An arginine, long and positively charged, sits on a strand of the target, an FHA domain-containing protein from Drosophilinae, in a site it shares with tyrosines, valines and several polar loops. The binder facing it is a nanobody. All structures and changes in binding described here are computed, with none measured at the bench.

Target sequence: MASLTIKGLPTQVMHTYQVLRIGSDVNDKTLTFCLNDKSIDKLHATLTRYEKGLFLVNESRHGSVSVNGKKVGGPVHITYRDTYRGCVRLRFGHTEALLRVSGSLTG

Starting nanobody: QVQLQESGGGLVQAGGSLRLSCTTSGFIDSIFALSWFRQAPGEEREFVGAISRRGGISYYADSVKGRFTISRDNAKNTFYLQMNSLKTEDTAVYYCAALSFDIYTKQSTMYWGQGTQVTVSS

Predicted complex (target, then binder):
Amino acid sequence: MASLTIKGLPTQVMHTYQVLRIGSDVNDKTLTFCLNDKSIDKLHATLTRYEKGLFLVNESRHGSVSVNGKKVGGPVHITYRDTYRGCVRLRFGHTEALLRVSGSLTG
Amino acid sequence: QVQLQESGGGLVQAGGSLRLSCTTSGFIDSIFALSWFRQAPGEEREFVGAISRRGGISYYADSVKGRFTISRDNAKNTFYLQMNSLKTEDTAVYYCAALSFDIYTKQSTMYWGQGTQVTVSS
């Protein structure tokens, strides 16, 4: 099971091959999360679930994405091996999020 | 819908190299990620690597890092898997895949090629 909780928002459960699109462009209907935060680019990040892991891509021009406190500039493969107590700490600009990854991701 | 066709599979000796190709066609503007998977007999399908929609950023499973490289030729709608320093453990059917996103339904779909056999002999 995998889920994303952006700070202050309800938890989003992620199904296999689901794509979450995170950004600030109010006119982009493809965004899963449209965040009102000046540090968030129009399309800031995408998070995609595969059978055994997730891929997080920094899509921003100038914004930051962090995984467990480390800034990333491109795609990062996230598996249960990246978890601490079942969670991976994410940050999009200044917005914090928690990715929960438990058990098998199959299914 | 998106169609994918793999080519370049075959028999190669351990330590050798092989390049797989995947040509994409159809509704390709919806593709946000292109990836390679492999499946050995009796095993579950395993992620190998992917390249982002922008085409300049790629990442790999730990088992192939430093040996495999994914690249893209936008003019030919083709992406590649360059496999170096091949091991017998790399023997599998290799599939290319496209993850497509429908902006109206907000649903994503994985499209698969039919696979190409890679056999690494000792």
């Amino acid at each position: 099971m995998a889920s994303l909780t952006i700070k202050g928002l309800p938890t989003q459960v992620m199904h296999t091959y689901q794509v979450l699109r995170i950004g600030s462009d109010v006119n982009d209907k493809t965004l899963t999360f449209c965040l009102n935060d000046k540090s968030i680019d129009k399309l800031h990040a995408t998070l995609t679930r595969y059978e055994k892991g997730l891929f997080l891509v920094n899509e921003s021009r100038h914004g930051s994405v962090s995984v467990n406190g480390k800034k990333v500039g491109g795609p990062v493969h996230i598996t249960y091996r990246d978890t601490y107590r079942g969670c991976v700490r994410l940050r999009f600009g200044h917005t914090e999020a928690l990715l929960r990854v438990s058990g098998s991701l199959t299914g | 819908q998106v169609q994918l066709q793999e080519s370049g599979g075959g028999l190669v000796q351990a330590g050798g190299s092989l390049r797989l190709s995947c040509t994409t066609s159809g509704f390709i503007d919806s593709i946000f990620a292109l990836s390679w998977f492999r499946q050995a007999p009796g095993e579950e399908r395993e992620f190998v690597g992917a390249i982002s929609r922008r085409g300049g950023i790629s990442y790999y499973a730990d088992s192939v890092k430093g040996r495999f490289t994914i690249s893209r030729d936008n003019a030919k709608n083709t992406f590649y898997l360059q496999m170096n320093s091949l091991k017998t453990e790399d023997t599998a059917v290799y599939y290319c895949a496209a993850l497509s996103f429908d902006i109206y339904t907000k649903q994503s779909t994985m499209y698969w090629g039919q696979g190409t056999q890679v056999t690494v002999s000792s």

Numbering runs sequentially along each chain rather than by an antibody scheme. Every mutation is made in the binder, on the current lead, meaning the best design so far.

The first trial puts threonine in place of Ile57 in CDR2 and asparagine in place of Ser108 in CDR3. The isoleucine rests on target Pro75, and the serine hydrogen-bonds to the backbone of target Tyr17. Much weaker binding is computed. No reliable pose emerges, so either lost hydrophobic contact or a disturbed hydrogen bond could be responsible.

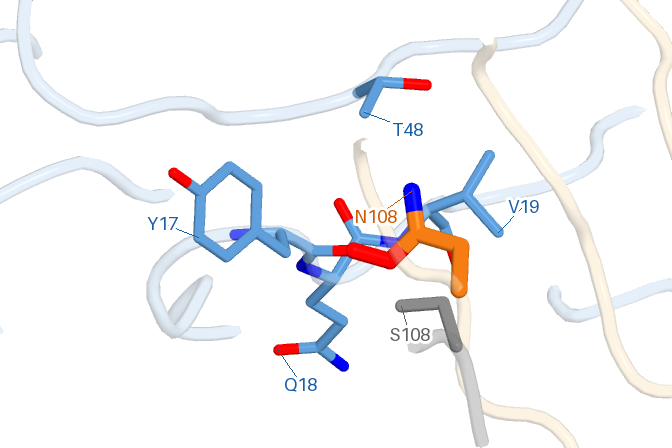
Asparagine (orange) in place of Ser108 (gray), with target Tyr17, Gln18, Val19 and Thr48 (blue). Each close-up shows one of several predicted models, with close polar atoms joined by dashes; the description keeps to bonds found in a majority of the models.

Next comes tyrosine in place of Lys106, a CDR3 residue that touches target Thr30 and hydrogen-bonds to the target backbone at Lys29 and Leu31. Against the current lead, predicted affinity is lower. The variant's placement is uncertain, but a stiff ring probably cannot reach backbone carbonyls as lysine's flexible amine does.

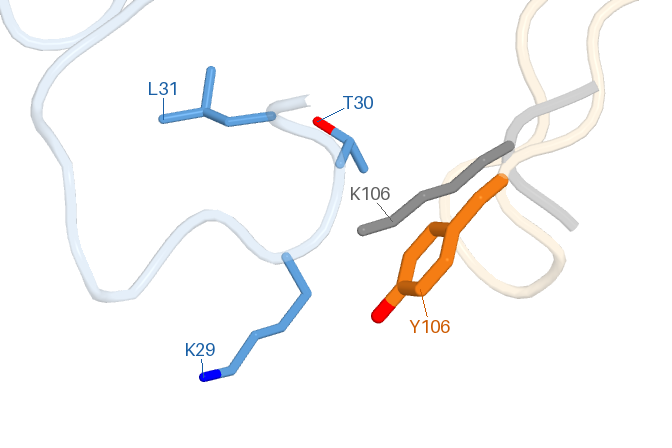
Tyrosine in place of Lys106, with target Lys29, Thr30 and Leu31.

Also in CDR3, leucine in place of Phe101 is paired with phenylalanine in place of Met110. Phe101 lies against target Val19 and Arg21, and Met110 against target Tyr17 and Tyr50. With both mutations, the binder is predicted to hold far more loosely. Without a dependable pose, the cost cannot be assigned to either.

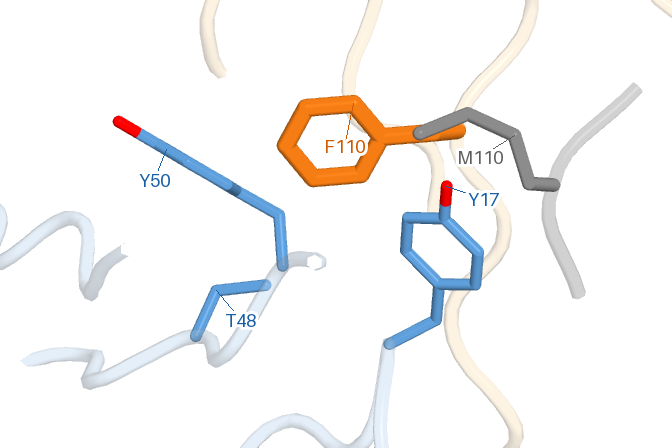
Phenylalanine in place of Met110, with target Tyr17, Thr48 and Tyr50.

The fourth trial combines arginine in place of Tyr59, which covers target Phe55, Pro75 and His77 from CDR2, with tryptophan in place of the backbone-bonding Lys106. Predicted affinity drops steeply. The geometry is unresolved, though giving up both an aromatic contact and lysine's hydrogen bonds is a plausible cause.

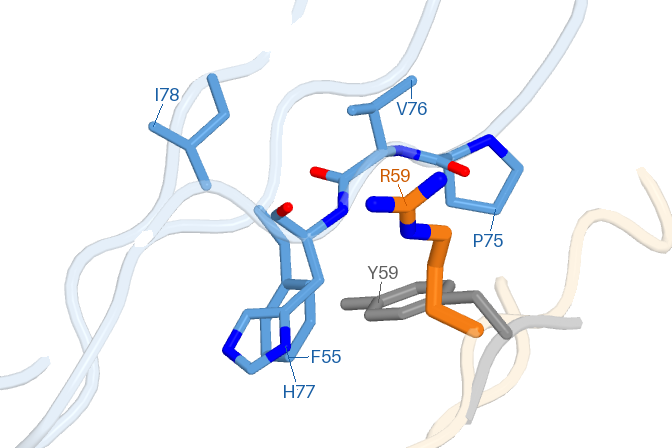
Arginine in place of Tyr59, laid onto the earlier pose, with target Phe55, Pro75 and His77.

Tyrosine in place of Met110 then changes only the residue touching target Tyr17 and Tyr50. The binder is expected to bind much worse. No trustworthy pose results, but both aromatic replacements tried here accompany large losses, suggesting that flexible methionine fits where a ring cannot.

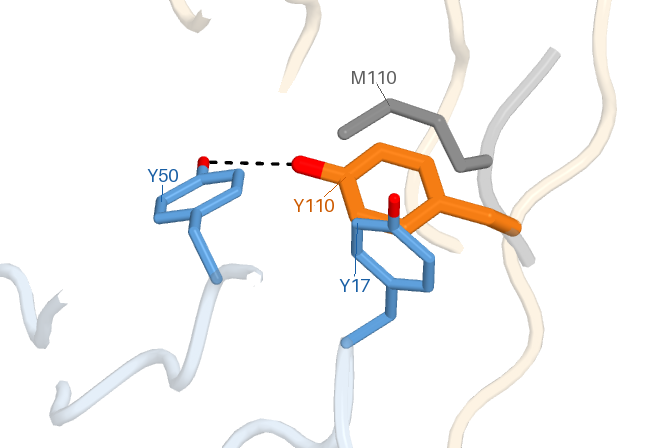
Tyrosine in place of Met110, with target Tyr17 and Tyr50.

Still on the starting design, the sixth trial puts aspartate in place of Phe32, a CDR1 residue leaning on target Val19. What this produces is tighter predicted binding, and the variant becomes the current lead. Asp32 forms a salt bridge with target Arg21, the likely source of the gain. The pose also shifts: binder Tyr59 leaves target His77 for Val57 and Tyr50, hydrogen-bonding to the latter, while binder Phe101 comes away from target Val19 and Arg21.

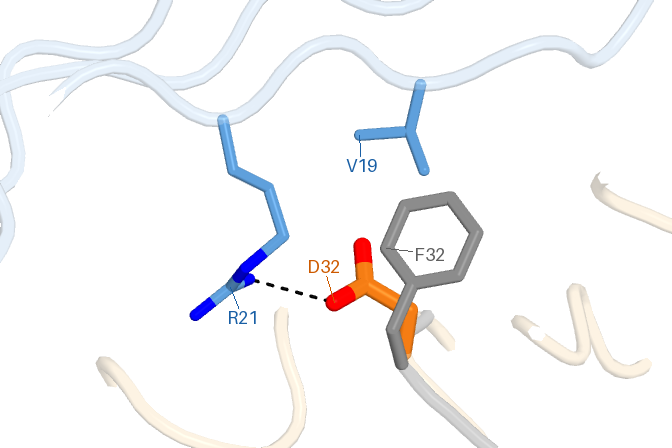
Aspartate in place of Phe32, the old binder laid onto the new pose, with target Val19 and Arg21.

The next trial puts phenylalanine in place of the salt-bridging Asp32 and asparagine in place of Ser108, which now bonds to the backbone of target Val19. Computed binding is far weaker, and the binder cannot be placed reliably. Removing the aspartate presumably explains part of this, and asparagine, present in an earlier large loss too, may add to it.

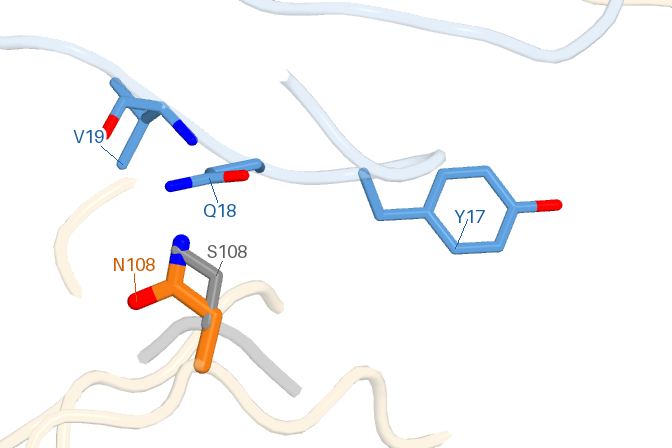
Asparagine in place of Ser108, laid onto the earlier pose, with target Tyr17, Gln18 and Val19.

The eighth trial has arginine in place of Ser52, which grazes target Glu59 from CDR2, and threonine in place of Phe101, now resting on target Thr30. Modelled affinity is higher than the current lead's, so both are carried forward. Arg52 lies along target Thr46 and forms a salt bridge with Glu59, despite nearing the target's positive Arg21. Thr101 only brushes target Val19, and binder Ser108 gains a bond to the backbone of target Tyr17. The salt bridge is an appealing explanation, but neither mutation is tested alone.

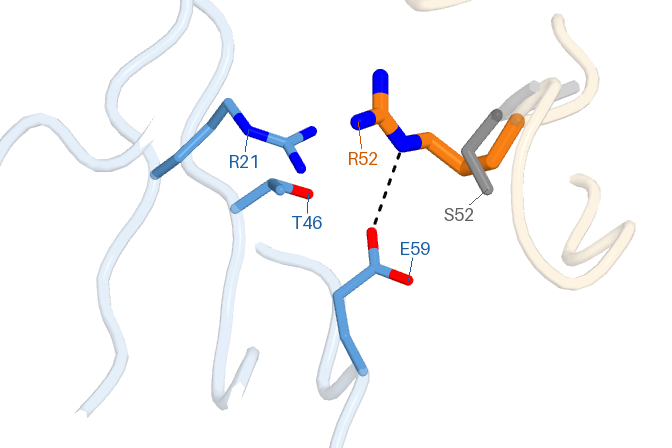
Arginine in place of Ser52, with target Arg21, Thr46 and Glu59.

Valine in place of Asp32, the partner of target Arg21, follows together with leucine in place of Tyr59, which contacts target Tyr50, Phe55, Val57 and Pro75. The binder is predicted to grip far more loosely. Val32 finds no lasting partner, and Leu59 touches target Phe55, Pro75 and Val76 but misses Tyr50 and Val57. New polar contacts elsewhere apparently cannot repay the lost salt bridge and tyrosine hydrogen bond.

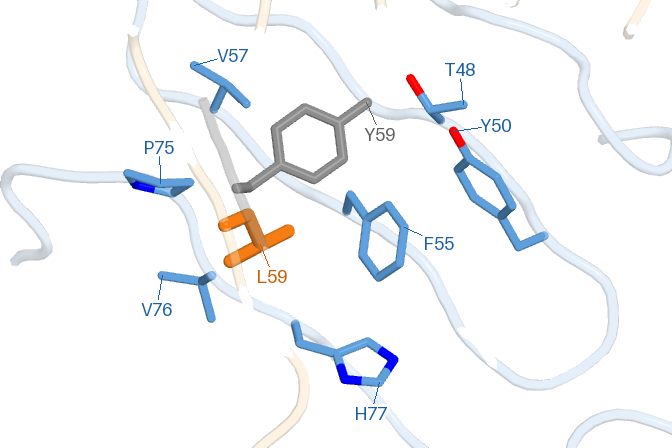
Leucine in place of Tyr59, with target Tyr50, Phe55, Val57, Pro75 and Val76.

The tenth trial puts asparagine in place of Ile103 and serine in place of Lys106. These CDR3 residues hold a target loop, the isoleucine against Thr30 and the lysine bonded to the Lys29 backbone. Predicted affinity falls sharply. Neither replacement keeps a stable contact and the binder shifts, suggesting that this loop calls for hydrophobic surface, reach, or both.

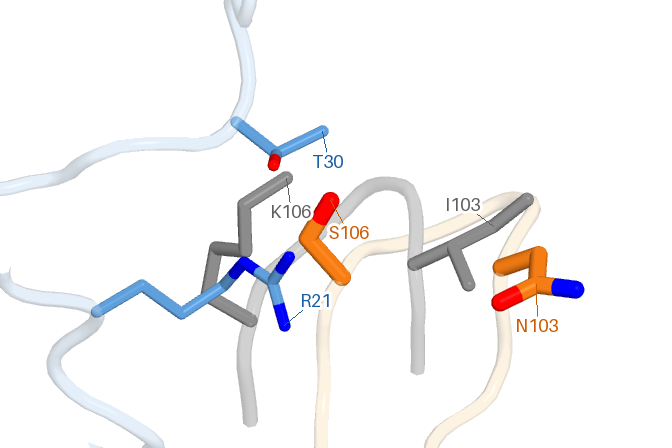
Serine in place of Lys106 and asparagine in place of Ile103, the old binder laid onto the new pose, with target Arg21 and Thr30.

Next, tryptophan in place of Ala50, which skims target Tyr50 from CDR2, accompanies leucine in place of Met110, which touches target Tyr17. This variant is expected to bind much worse. Leucine keeps its predecessor's contact, and tryptophan reaches target Tyr50, Val57 and Pro75. However, binder Asp32 loses its salt bridge and framework Phe47 leaves target Tyr50, so the added bulk may displace more useful interactions.

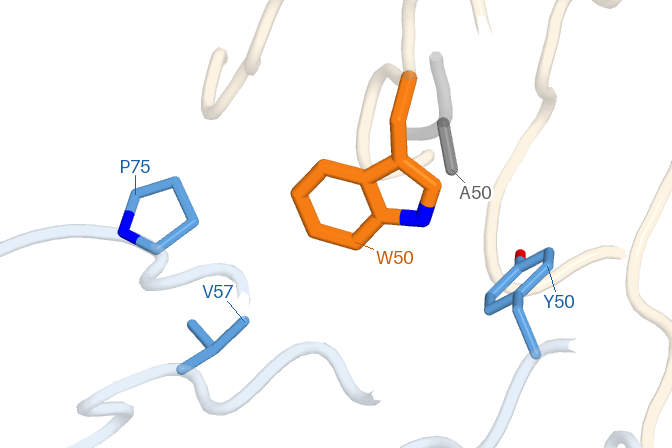
Tryptophan in place of Ala50, with target Tyr50, Val57 and Pro75.

The twelfth trial is phenylalanine in place of Ser58, a CDR2 residue in glancing contact with target Pro75. It produces much weaker computed binding. The ring hardly touches the proline either, while neighbouring binder Tyr59 stops packing against target Tyr50 and Val57. The harm therefore seems indirect.

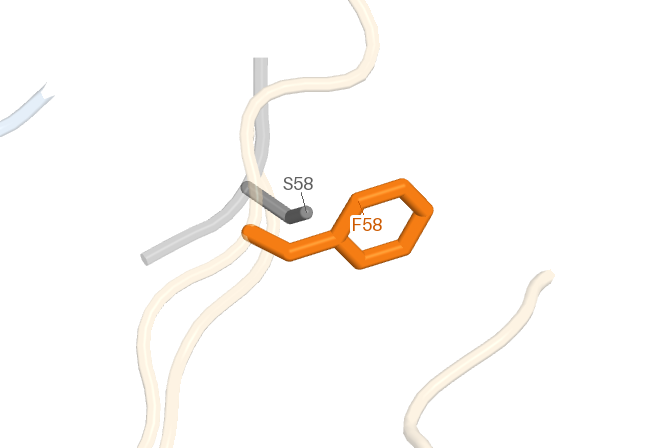
Phenylalanine in place of Ser58, with no target residue near enough to draw.

Arginine in place of Gly55 in CDR2 is then tried with phenylalanine in place of Thr101. The glycine has no consistent partner, and the threonine scarcely meets target Val19. Tighter binding is computed, making this the current lead. Arg55 hydrogen-bonds to the target backbone at Glu59 and Ser60, although target Arg61 is close. Phe101 spans target Val19, Arg21 and Thr30, and binder Ile103 adds contact with target Lys29. Both the new hydrogen bonds and the restored ring could contribute.

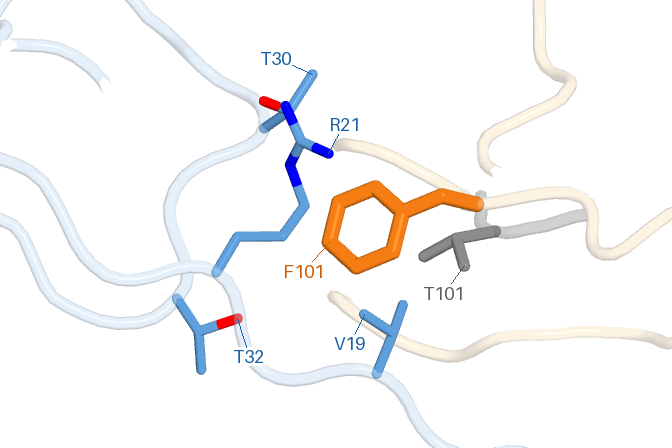
Phenylalanine in place of Thr101, with target Val19, Arg21, Thr30 and Thr32.

The fourteenth trial puts serine in place of Arg52, which engages target Thr46, Val57 and Glu59, and tryptophan in place of Phe101, which lies over target Val19, Arg21 and Thr30. Predicted affinity is far below the current lead's. Serine only just reaches Glu59, tryptophan keeps only Thr30, and binder Ile103 and Lys106 lose contacts with the target loop. A missing salt bridge and an oversized ring are both plausible causes.

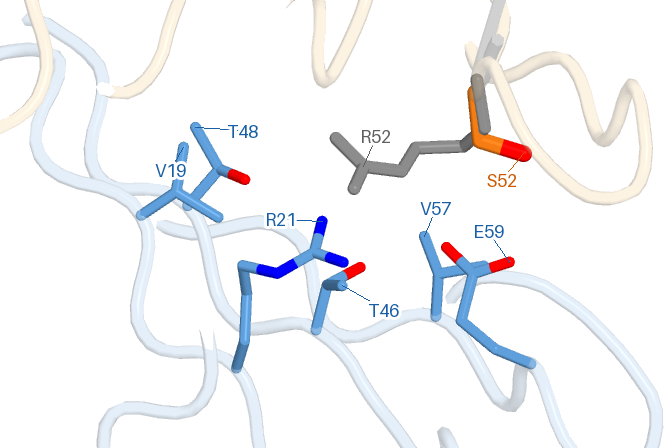
Serine in place of Arg52, with target Arg21, Thr46, Val57 and Glu59.

Leucine in place of Ile57, which touches target Val57 and Pro75, is next combined with tyrosine in place of Phe101, on the same patch as before. The binder is modelled as holding much more loosely. Leucine loses the proline and binder Ile103 leaves target Lys29, yet tyrosine keeps the ring's contacts and adds a hydrogen bond to the backbone of target Thr30. These modest changes do not explain so large a drop.

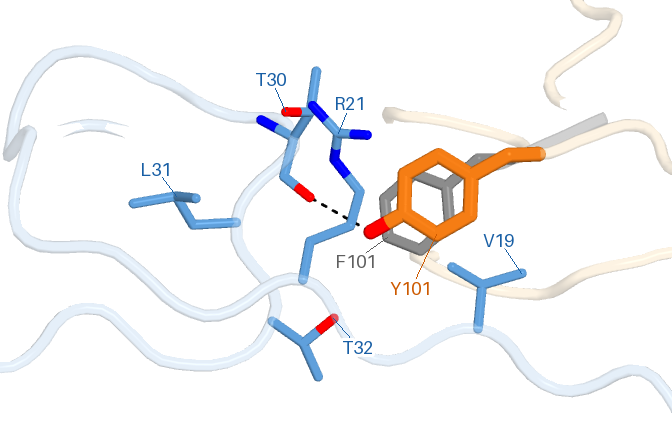
Tyrosine in place of Phe101, with target Val19, Arg21 and Thr30.

The sixteenth trial puts alanine in place of Gln107, which lightly touches target His15 from CDR3, and arginine in place of Ser108, bonded to the backbone of target Val19. Predicted affinity goes far down. No credible pose remains, but arginine, like asparagine earlier, may be too large for a position so near the target strand.

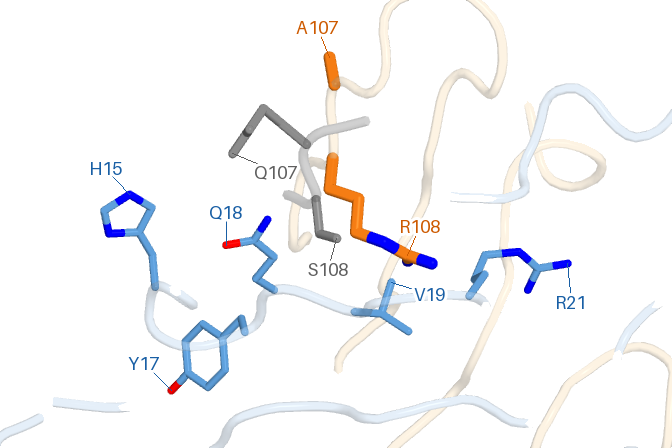
Arginine in place of Ser108 and alanine in place of Gln107, laid onto the earlier pose, with target His15, Tyr17 and Val19.

The best design overall comes from the thirteenth trial and is predicted to bind far better than the start. It carries Asp32, Arg52 and Arg55, with the original Phe101 restored.

Final nanobody: QVQLQESGGGLVQAGGSLRLSCTTSGFIDSIDALSWFRQAPGEEREFVGAIRRRRGISYYADSVKGRFTISRDNAKNTFYLQMNSLKTEDTAVYYCAALSFDIYTKQSTMYWGQGTQVTVSS

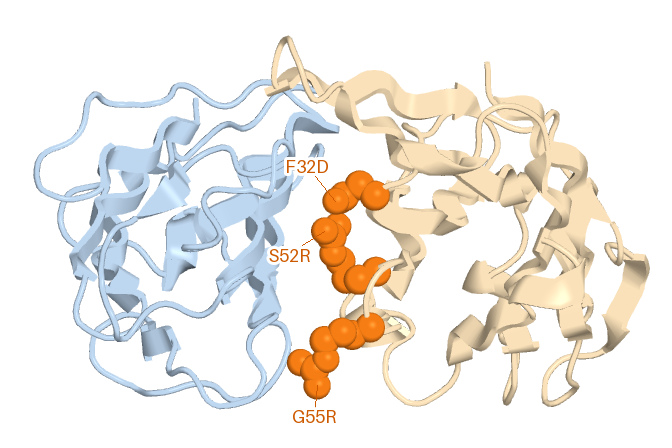
The final complex, with the target pale blue, the binder pale orange and side chains differing from the start as orange spheres.

For this target, the predictions favor well-placed charges around a hydrophobic centre. They prefer an acid at binder position 32 for target Arg21, and designs with long basic side chains at 52 and 55 for target Glu59 and its adjoining backbone. At the centre, binder Tyr59 and Ile57 cover the target's Tyr50, Phe55, Val57 and Pro75, helped by framework Phe47, while binder Phe37, Leu99, Met110 and Trp112 gather around target Tyr17. In CDR3, they favor phenylalanine at 101 over target Val19 and Arg21, isoleucine at 103 and lysine at 106 on the target's Lys29 loop, and a small hydrogen-bonding serine at 108.

They argue most directly against aromatic rings at binder positions 32, 58, 106 and 110. Paired mutations also caution against bulk at 50 or 108 and against replacing Ile57 or Tyr59.